Design review of an antibody Fv against a YCII-related domain protein

The target was a YCII-related domain-containing protein from an uncultured Thermomicrobiales bacterium.

Target sequence: MVLLMEARPSSRIGQDKEGVIGMALFAVVLEFSNDTERRGEVRPAHRQYLATLLEEGKLQQSGPFTDDTGALLIYDAADIAEVQEILSNDPYTPAGIIVGATIKEWNVVISRLEDKDKRP

Starting Fv, with heavy chain (HC) and light chain (LC) each numbered sequentially: VH: EVQLVESGGGLVQPGGSLRLSCAASGYTFSDNQYHWVRQAPGKGLEWIGGIYPNIGLTIFSPKFKGRFTISADTSKNTAYLQMNSLRAEDTAVYYCARQPPGGPIEYWGQGTLVTVSS VL: DIQMTQSPSSLSASVGDRVTITCRASSSIDSLFLHWYQQKPGKAPKLLIYSGSRLQSGVPSRFSGSRSGTDFTLTISSLQPEDFATYYCQQAKSKYTFGQGTKVEIK

All structures and binding effects were computed by a model rather than measured.

The modelled interface for HC Q33H/G103S was likely better than that of the starting design. In CDR-H1, Gln33 had made no stable contact, whereas His33 lay against target Gly96 and hydrogen-bonded to the backbone of target Ile98. HC Ser103, like the glycine before it, only grazed target Pro94 and Ala95. The histidine ring, able both to pack and to bond, seemed the likelier contributor, but neither mutation was tested alone. This variant became the parent.

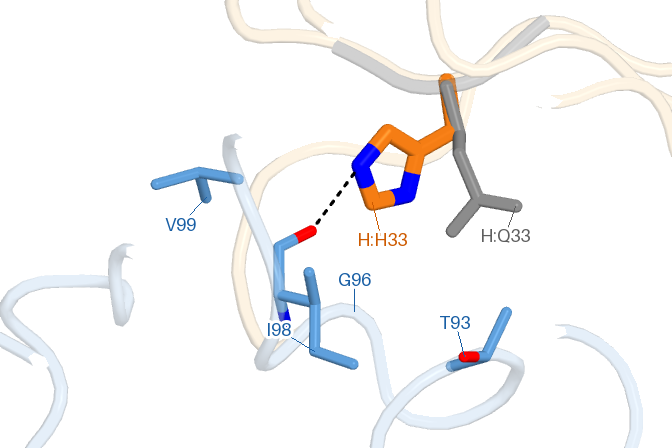
HC Q33H, with the old side chain in gray, the new one in orange and target Thr93, Gly96, Ile98 and Val99 in blue. Throughout, dashed lines are the polar contacts of just the one model drawn; the text counts only contacts that most of the models share.

Per the model, HC G102T/LC F33Y probably lowered affinity sharply. In the parent, the backbone of HC Gly102 hydrogen-bonded to target Arg38 and Gly96, while LC Phe33 covered target Val42, Ala45 and Pro91. The variant could not be placed reliably and was dropped. A branched threonine may have crowded CDR-H3, or the tyrosine hydroxyl may have suited the nonpolar patch poorly.

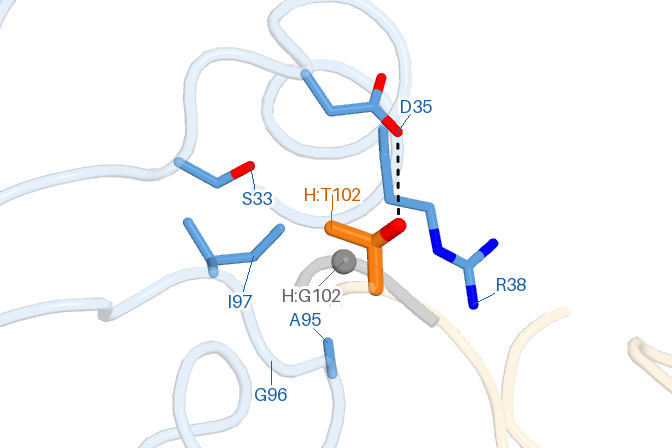
HC G102T near target Arg38, Ala95 and Gly96.

For HC P101G/LC A92Y, the predicted call was enhanced binding. In CDR-L3, Ala92 had scarcely reached target Pro94 and Ala95, but Tyr92 rested on both and hydrogen-bonded to target Arg38. Removing HC Pro101 gave up its packing on target Val99, and several other HC contacts with target Thr93 and Gly96 disappeared. The tyrosine's reach plausibly outweighed these losses, although a more flexible CDR-H3 could also have helped. Both mutations were carried forward.

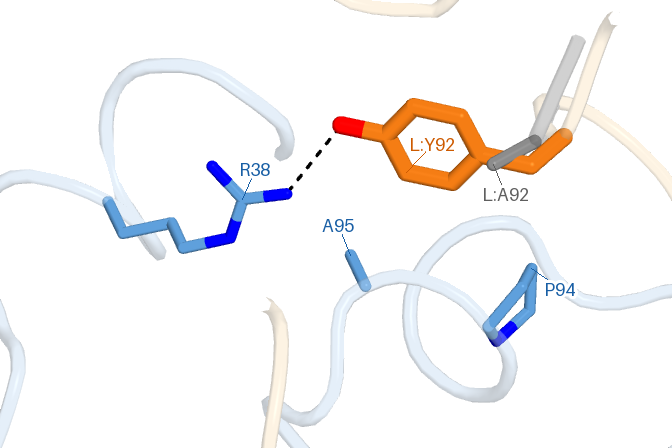
LC A92Y with target Arg38, Pro94 and Ala95.

The HC G56S/LC K95V variant was expected to bind far less tightly than the parent. LC Lys95 had formed a salt bridge with target Glu85 and leaned on target Ser88, while HC Gly56 had just brushed target Gln84. Valine cannot supply that charge, and serine may have strained CDR-H2. With no dependable model of the complex, the cause stayed unresolved, and the parent was retained.

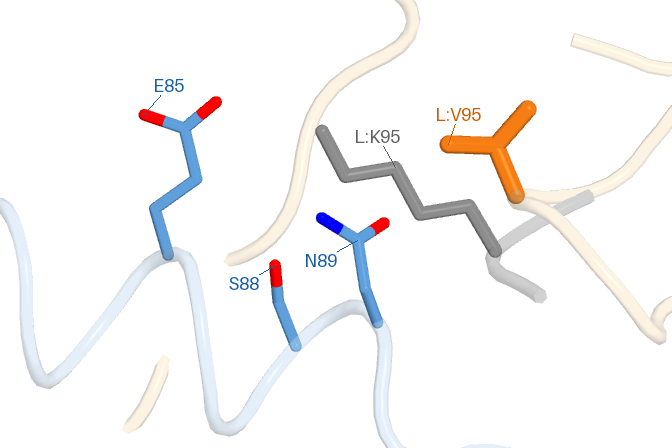
LC K95V with target Glu85, Ser88 and Asn89.

The computed interface for HC L57N/G102W was likely much worse than the parent's. HC Leu57 had packed against target Gln84 and Leu87, and the HC Gly102 backbone had bonded to target Arg38. No trustworthy binding arrangement emerged, and the pair was discarded. This second setback on replacing Gly102 suggested little room for a side chain there, though exchanging the nonpolar leucine for asparagine could also have been responsible.

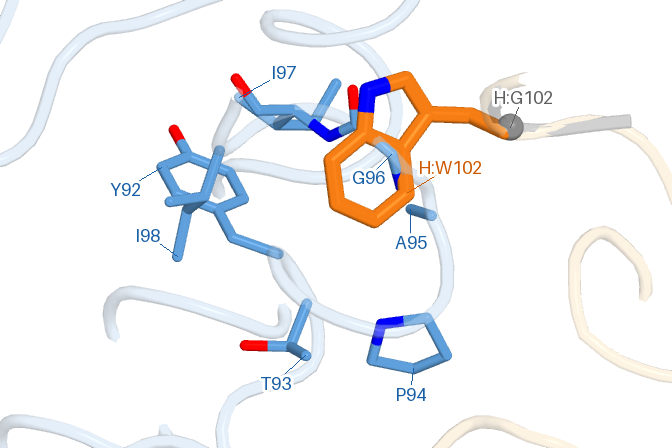
HC G102W laid onto the earlier design's pose, beside target residues Tyr92 through Ile98.

According to the model, LC L32F probably did not alter affinity. In CDR-L1, Leu32 had contacted target Glu41 and Val42, and the phenylalanine kept both while also reaching target Arg38. The extra contact brought no evident benefit, suggesting that leucine already covered the useful surface. The parent stayed unchanged.

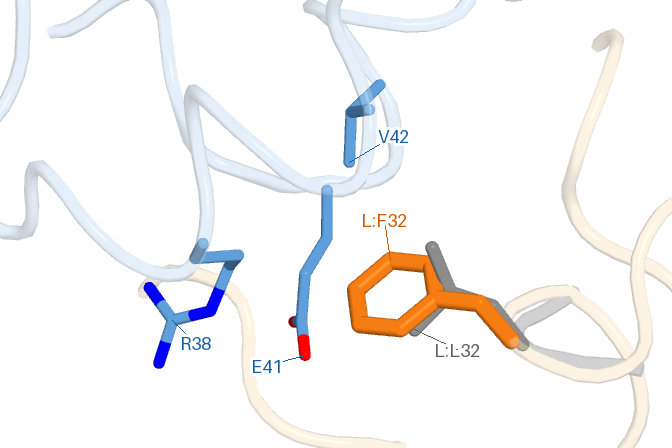
LC L32F with target Arg38, Glu41 and Val42.

The prediction for HC G101S was reduced binding. Where HC Gly101 had only skimmed target Gly96, the serine hydrogen-bonded to that residue's backbone. Earlier HC contacts with target Thr93 and Gly96 returned, while LC Ser94 lost its hydrogen bond to target Asn89. These changes, mostly gains, did not explain the decline. Glycine was kept.

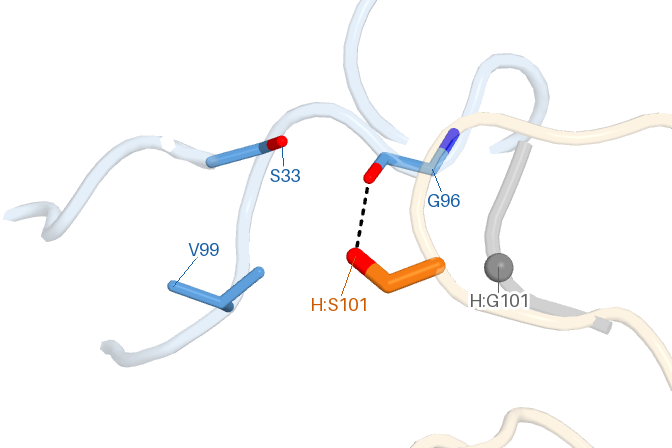
HC G101S with target Ser33, Gly96 and Val99.

Taken alone, LC Y92G was predicted to bind far less tightly than the parent. Glycine lost the tyrosine's hydrogen bond to target Arg38 and its packing on target Pro94 and Ala95, leaving only a glancing contact with the proline. The Fv shifted, and hydrogen bonds gained elsewhere did not compensate. The tyrosine appeared to anchor this parent and was retained.

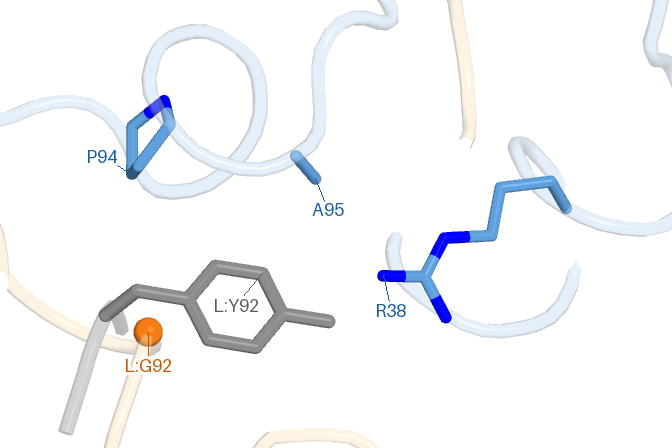
LC Y92G with target Arg38, Pro94 and Ala95.

The modelled interface for HC Y52N/LC L32M was likely far worse than that of the parent. LC Met32 preserved the leucine's contacts with target Glu41 and Val42. HC Asn52 traded the tyrosine's packing on target Thr93 for a hydrogen bond to the backbone of target Ile98, and HC Ile55 lost contact with target Ile98 and Val99. Lost CDR-H2 packing seemed the likelier cause, although it was not isolated. Neither mutation was kept.

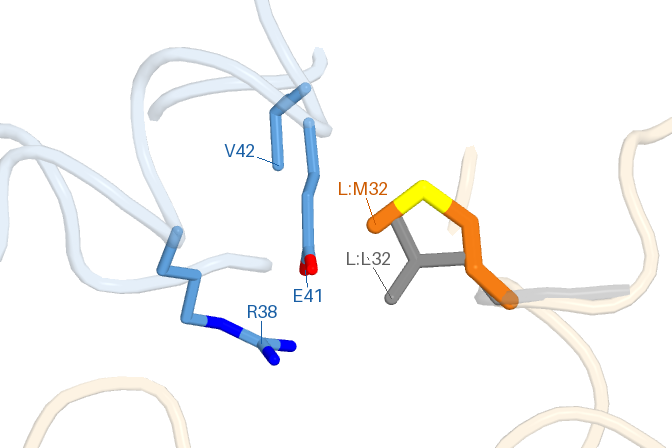
LC L32M with target Arg38, Glu41 and Val42.

Per the model, HC E106W probably boosted affinity. Neither glutamate nor tryptophan at this CDR-H3 position made a lasting target contact. Elsewhere, the backbones of HC Gly56 and Gly102 gained hydrogen bonds to target Gln84 and Gly96, respectively, and HC Pro104 settled against target Arg38. LC contacts from Leu32 to target Val42 and from Ser94 to target Asn89 were lost. The benefit was presumably indirect, through loop shape or removal of a negative charge. This variant became the parent.

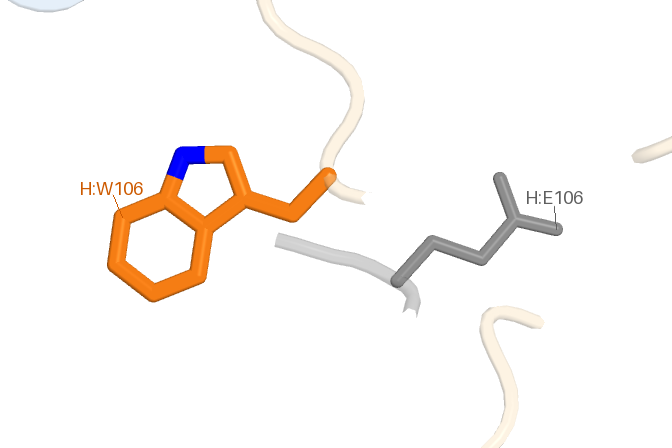
HC E106W, with no target residue close enough to be drawn.

When HC G101S was tried on this new parent, the predicted call was essentially unchanged binding. Glycine had lightly touched target Gly96 and Val99, and serine added only a faint contact with target Ile98. Its earlier penalty therefore seemed to depend on the surrounding loop. It had helped in neither setting and was not adopted.

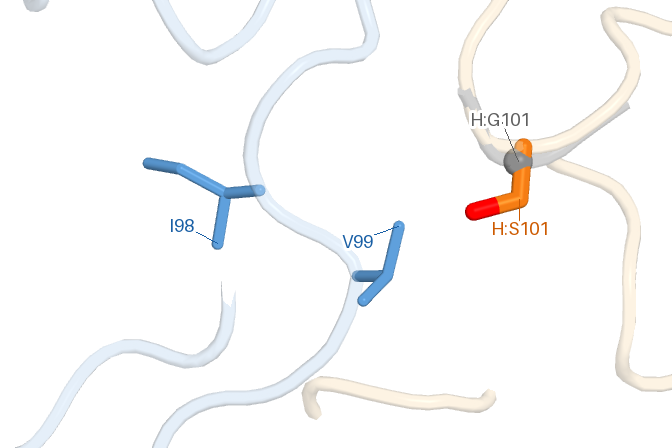
HC G101S with target Ile98 and Val99.

The HC Y52T/G56T variant was expected to bind less tightly than the parent. HC Thr52 rested on target Val99 instead of Thr93, and HC Thr56 lacked the glycine's backbone hydrogen bond to target Gln84. Neighboring HC Ile55 and Leu57 lost packing on target Ile98 and Gln84, respectively. Either mutation could have unsettled CDR-H2, and new contacts from HC His33 and Ile59 did not make up for it. The parent stood.

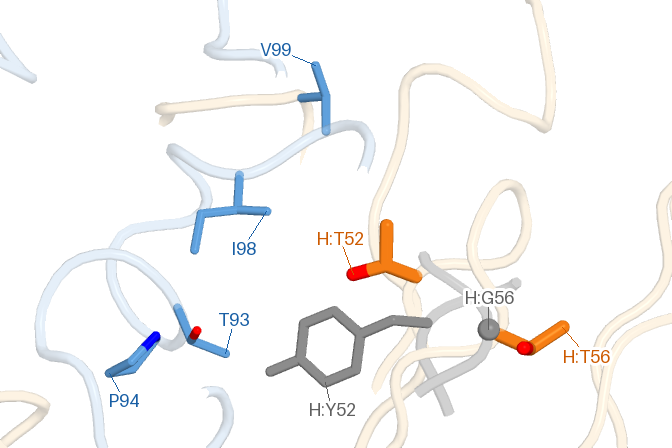
HC Y52T/G56T with target Thr93, Pro94, Ile98 and Val99.

The computed interface for LC L32K/Y92L was likely worse than the parent's. LC Lys32 lay against target Glu41 as leucine had, forming no salt bridge despite its opposite charge. LC Leu92 kept contact with target Pro94 but lost Ala95, consistent with a smaller side chain only partly replacing the aromatic ring. The two effects could not be separated, and both mutations were dropped.

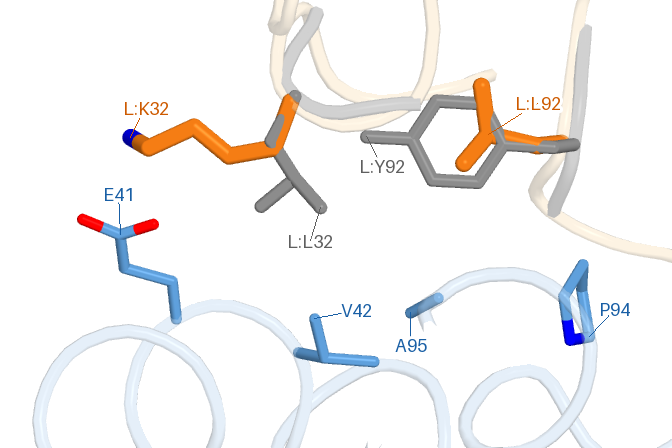
LC L32K/Y92L with target Glu41, Val42, Pro94 and Ala95.

According to the model, HC S103N/LC K95R probably lowered affinity. LC Arg95 preserved the salt bridge to target Glu85 but exchanged packing on target Ser88 for a hydrogen bond to target Asn89. HC Asn103, like serine, stayed at the fringe near target Ala95 and Gly96, and HC Gly56 lost its bond to target Gln84. Conserving the charge was not enough in this pairing, which was set aside.

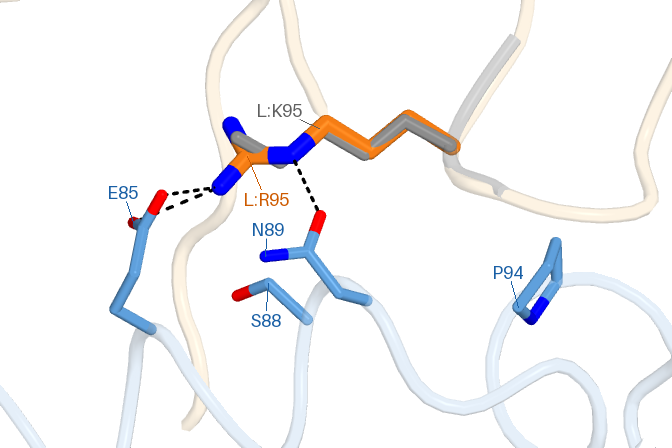
LC K95R with target Glu85, Ser88, Asn89 and Pro94.

For LC Y92D/K93Y, the prediction was reduced binding. LC Tyr93 packed against target Ala45 and Pro91, which the lysine had only grazed. The short, charged LC Asp92, however, gave up the tyrosine's packing on target Pro94 and Ala95 and formed no salt bridge with target Arg38. That loss plausibly outweighed the neighboring gain, and the parent was kept.

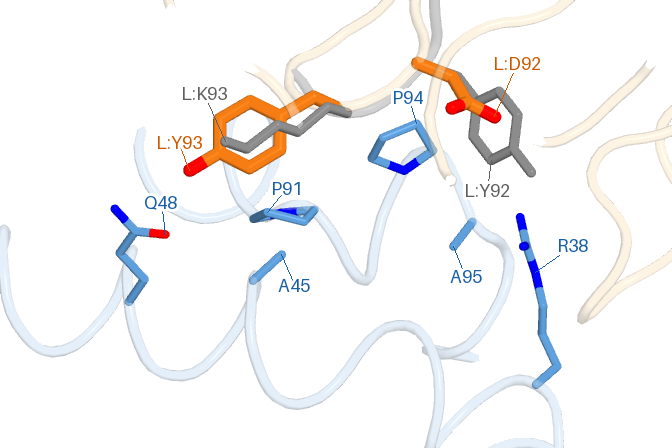
LC Y92D/K93Y with target Arg38, Ala45, Pro91, Pro94 and Ala95.

The best design overall carried HC Q33H/P101G/G103S/E106W and LC A92Y. It was predicted to bind far better than the starting Fv, with a confidently modelled interface.

Final sequence: VH: EVQLVESGGGLVQPGGSLRLSCAASGYTFSDNHYHWVRQAPGKGLEWIGGIYPNIGLTIFSPKFKGRFTISADTSKNTAYLQMNSLRAEDTAVYYCARQPGGSPIWYWGQGTLVTVSS VL: DIQMTQSPSSLSASVGDRVTITCRASSSIDSLFLHWYQQKPGKAPKLLIYSGSRLQSGVPSRFSGSRSGTDFTLTISSLQPEDFATYYCQQYKSKYTFGQGTKVEIK

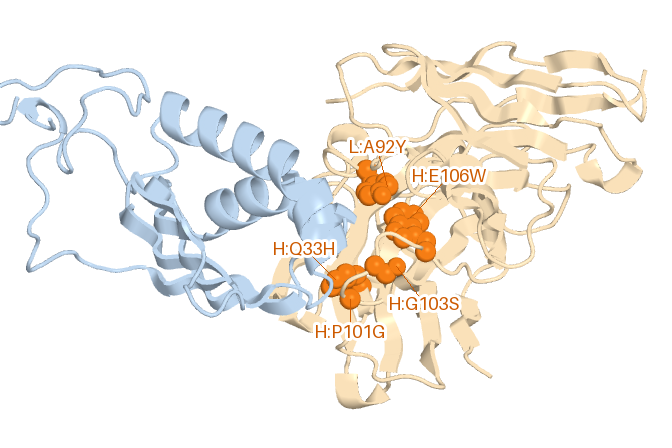
The whole final complex, with the target in pale blue, the binder in pale orange and side chains that differ from the start as orange spheres.

The predictions favored a binder that enclosed the target's Thr93 to Gly96 segment. LC Tyr92 and Tyr96 and HC Tyr52 supplied aromatic packing there, while HC Gln99 and Gly102 hydrogen-bonded to the target backbone. On the flanks, nonpolar LC Phe33 covered target Val42, Ala45 and Pro91, and HC Ile55, Leu57 and Ile59 provided aliphatic packing. Positively charged LC Lys95 and Arg54 paired with target Glu85 and Glu41, respectively. Single mutations gave the clearest support to tyrosine at LC 92 and to tryptophan at HC 106, outside the contact surface, while LC 32 accepted leucine or phenylalanine.

The predictions argued against smaller side chains at LC 92 or HC 52, side chains in place of HC Gly56 or Gly102, and replacement of LC Lys95, although only LC 92 among these was tested alone. Overall, they favored preserving packing and close backbone approach over trading either for a new hydrogen bond or a nearby charge.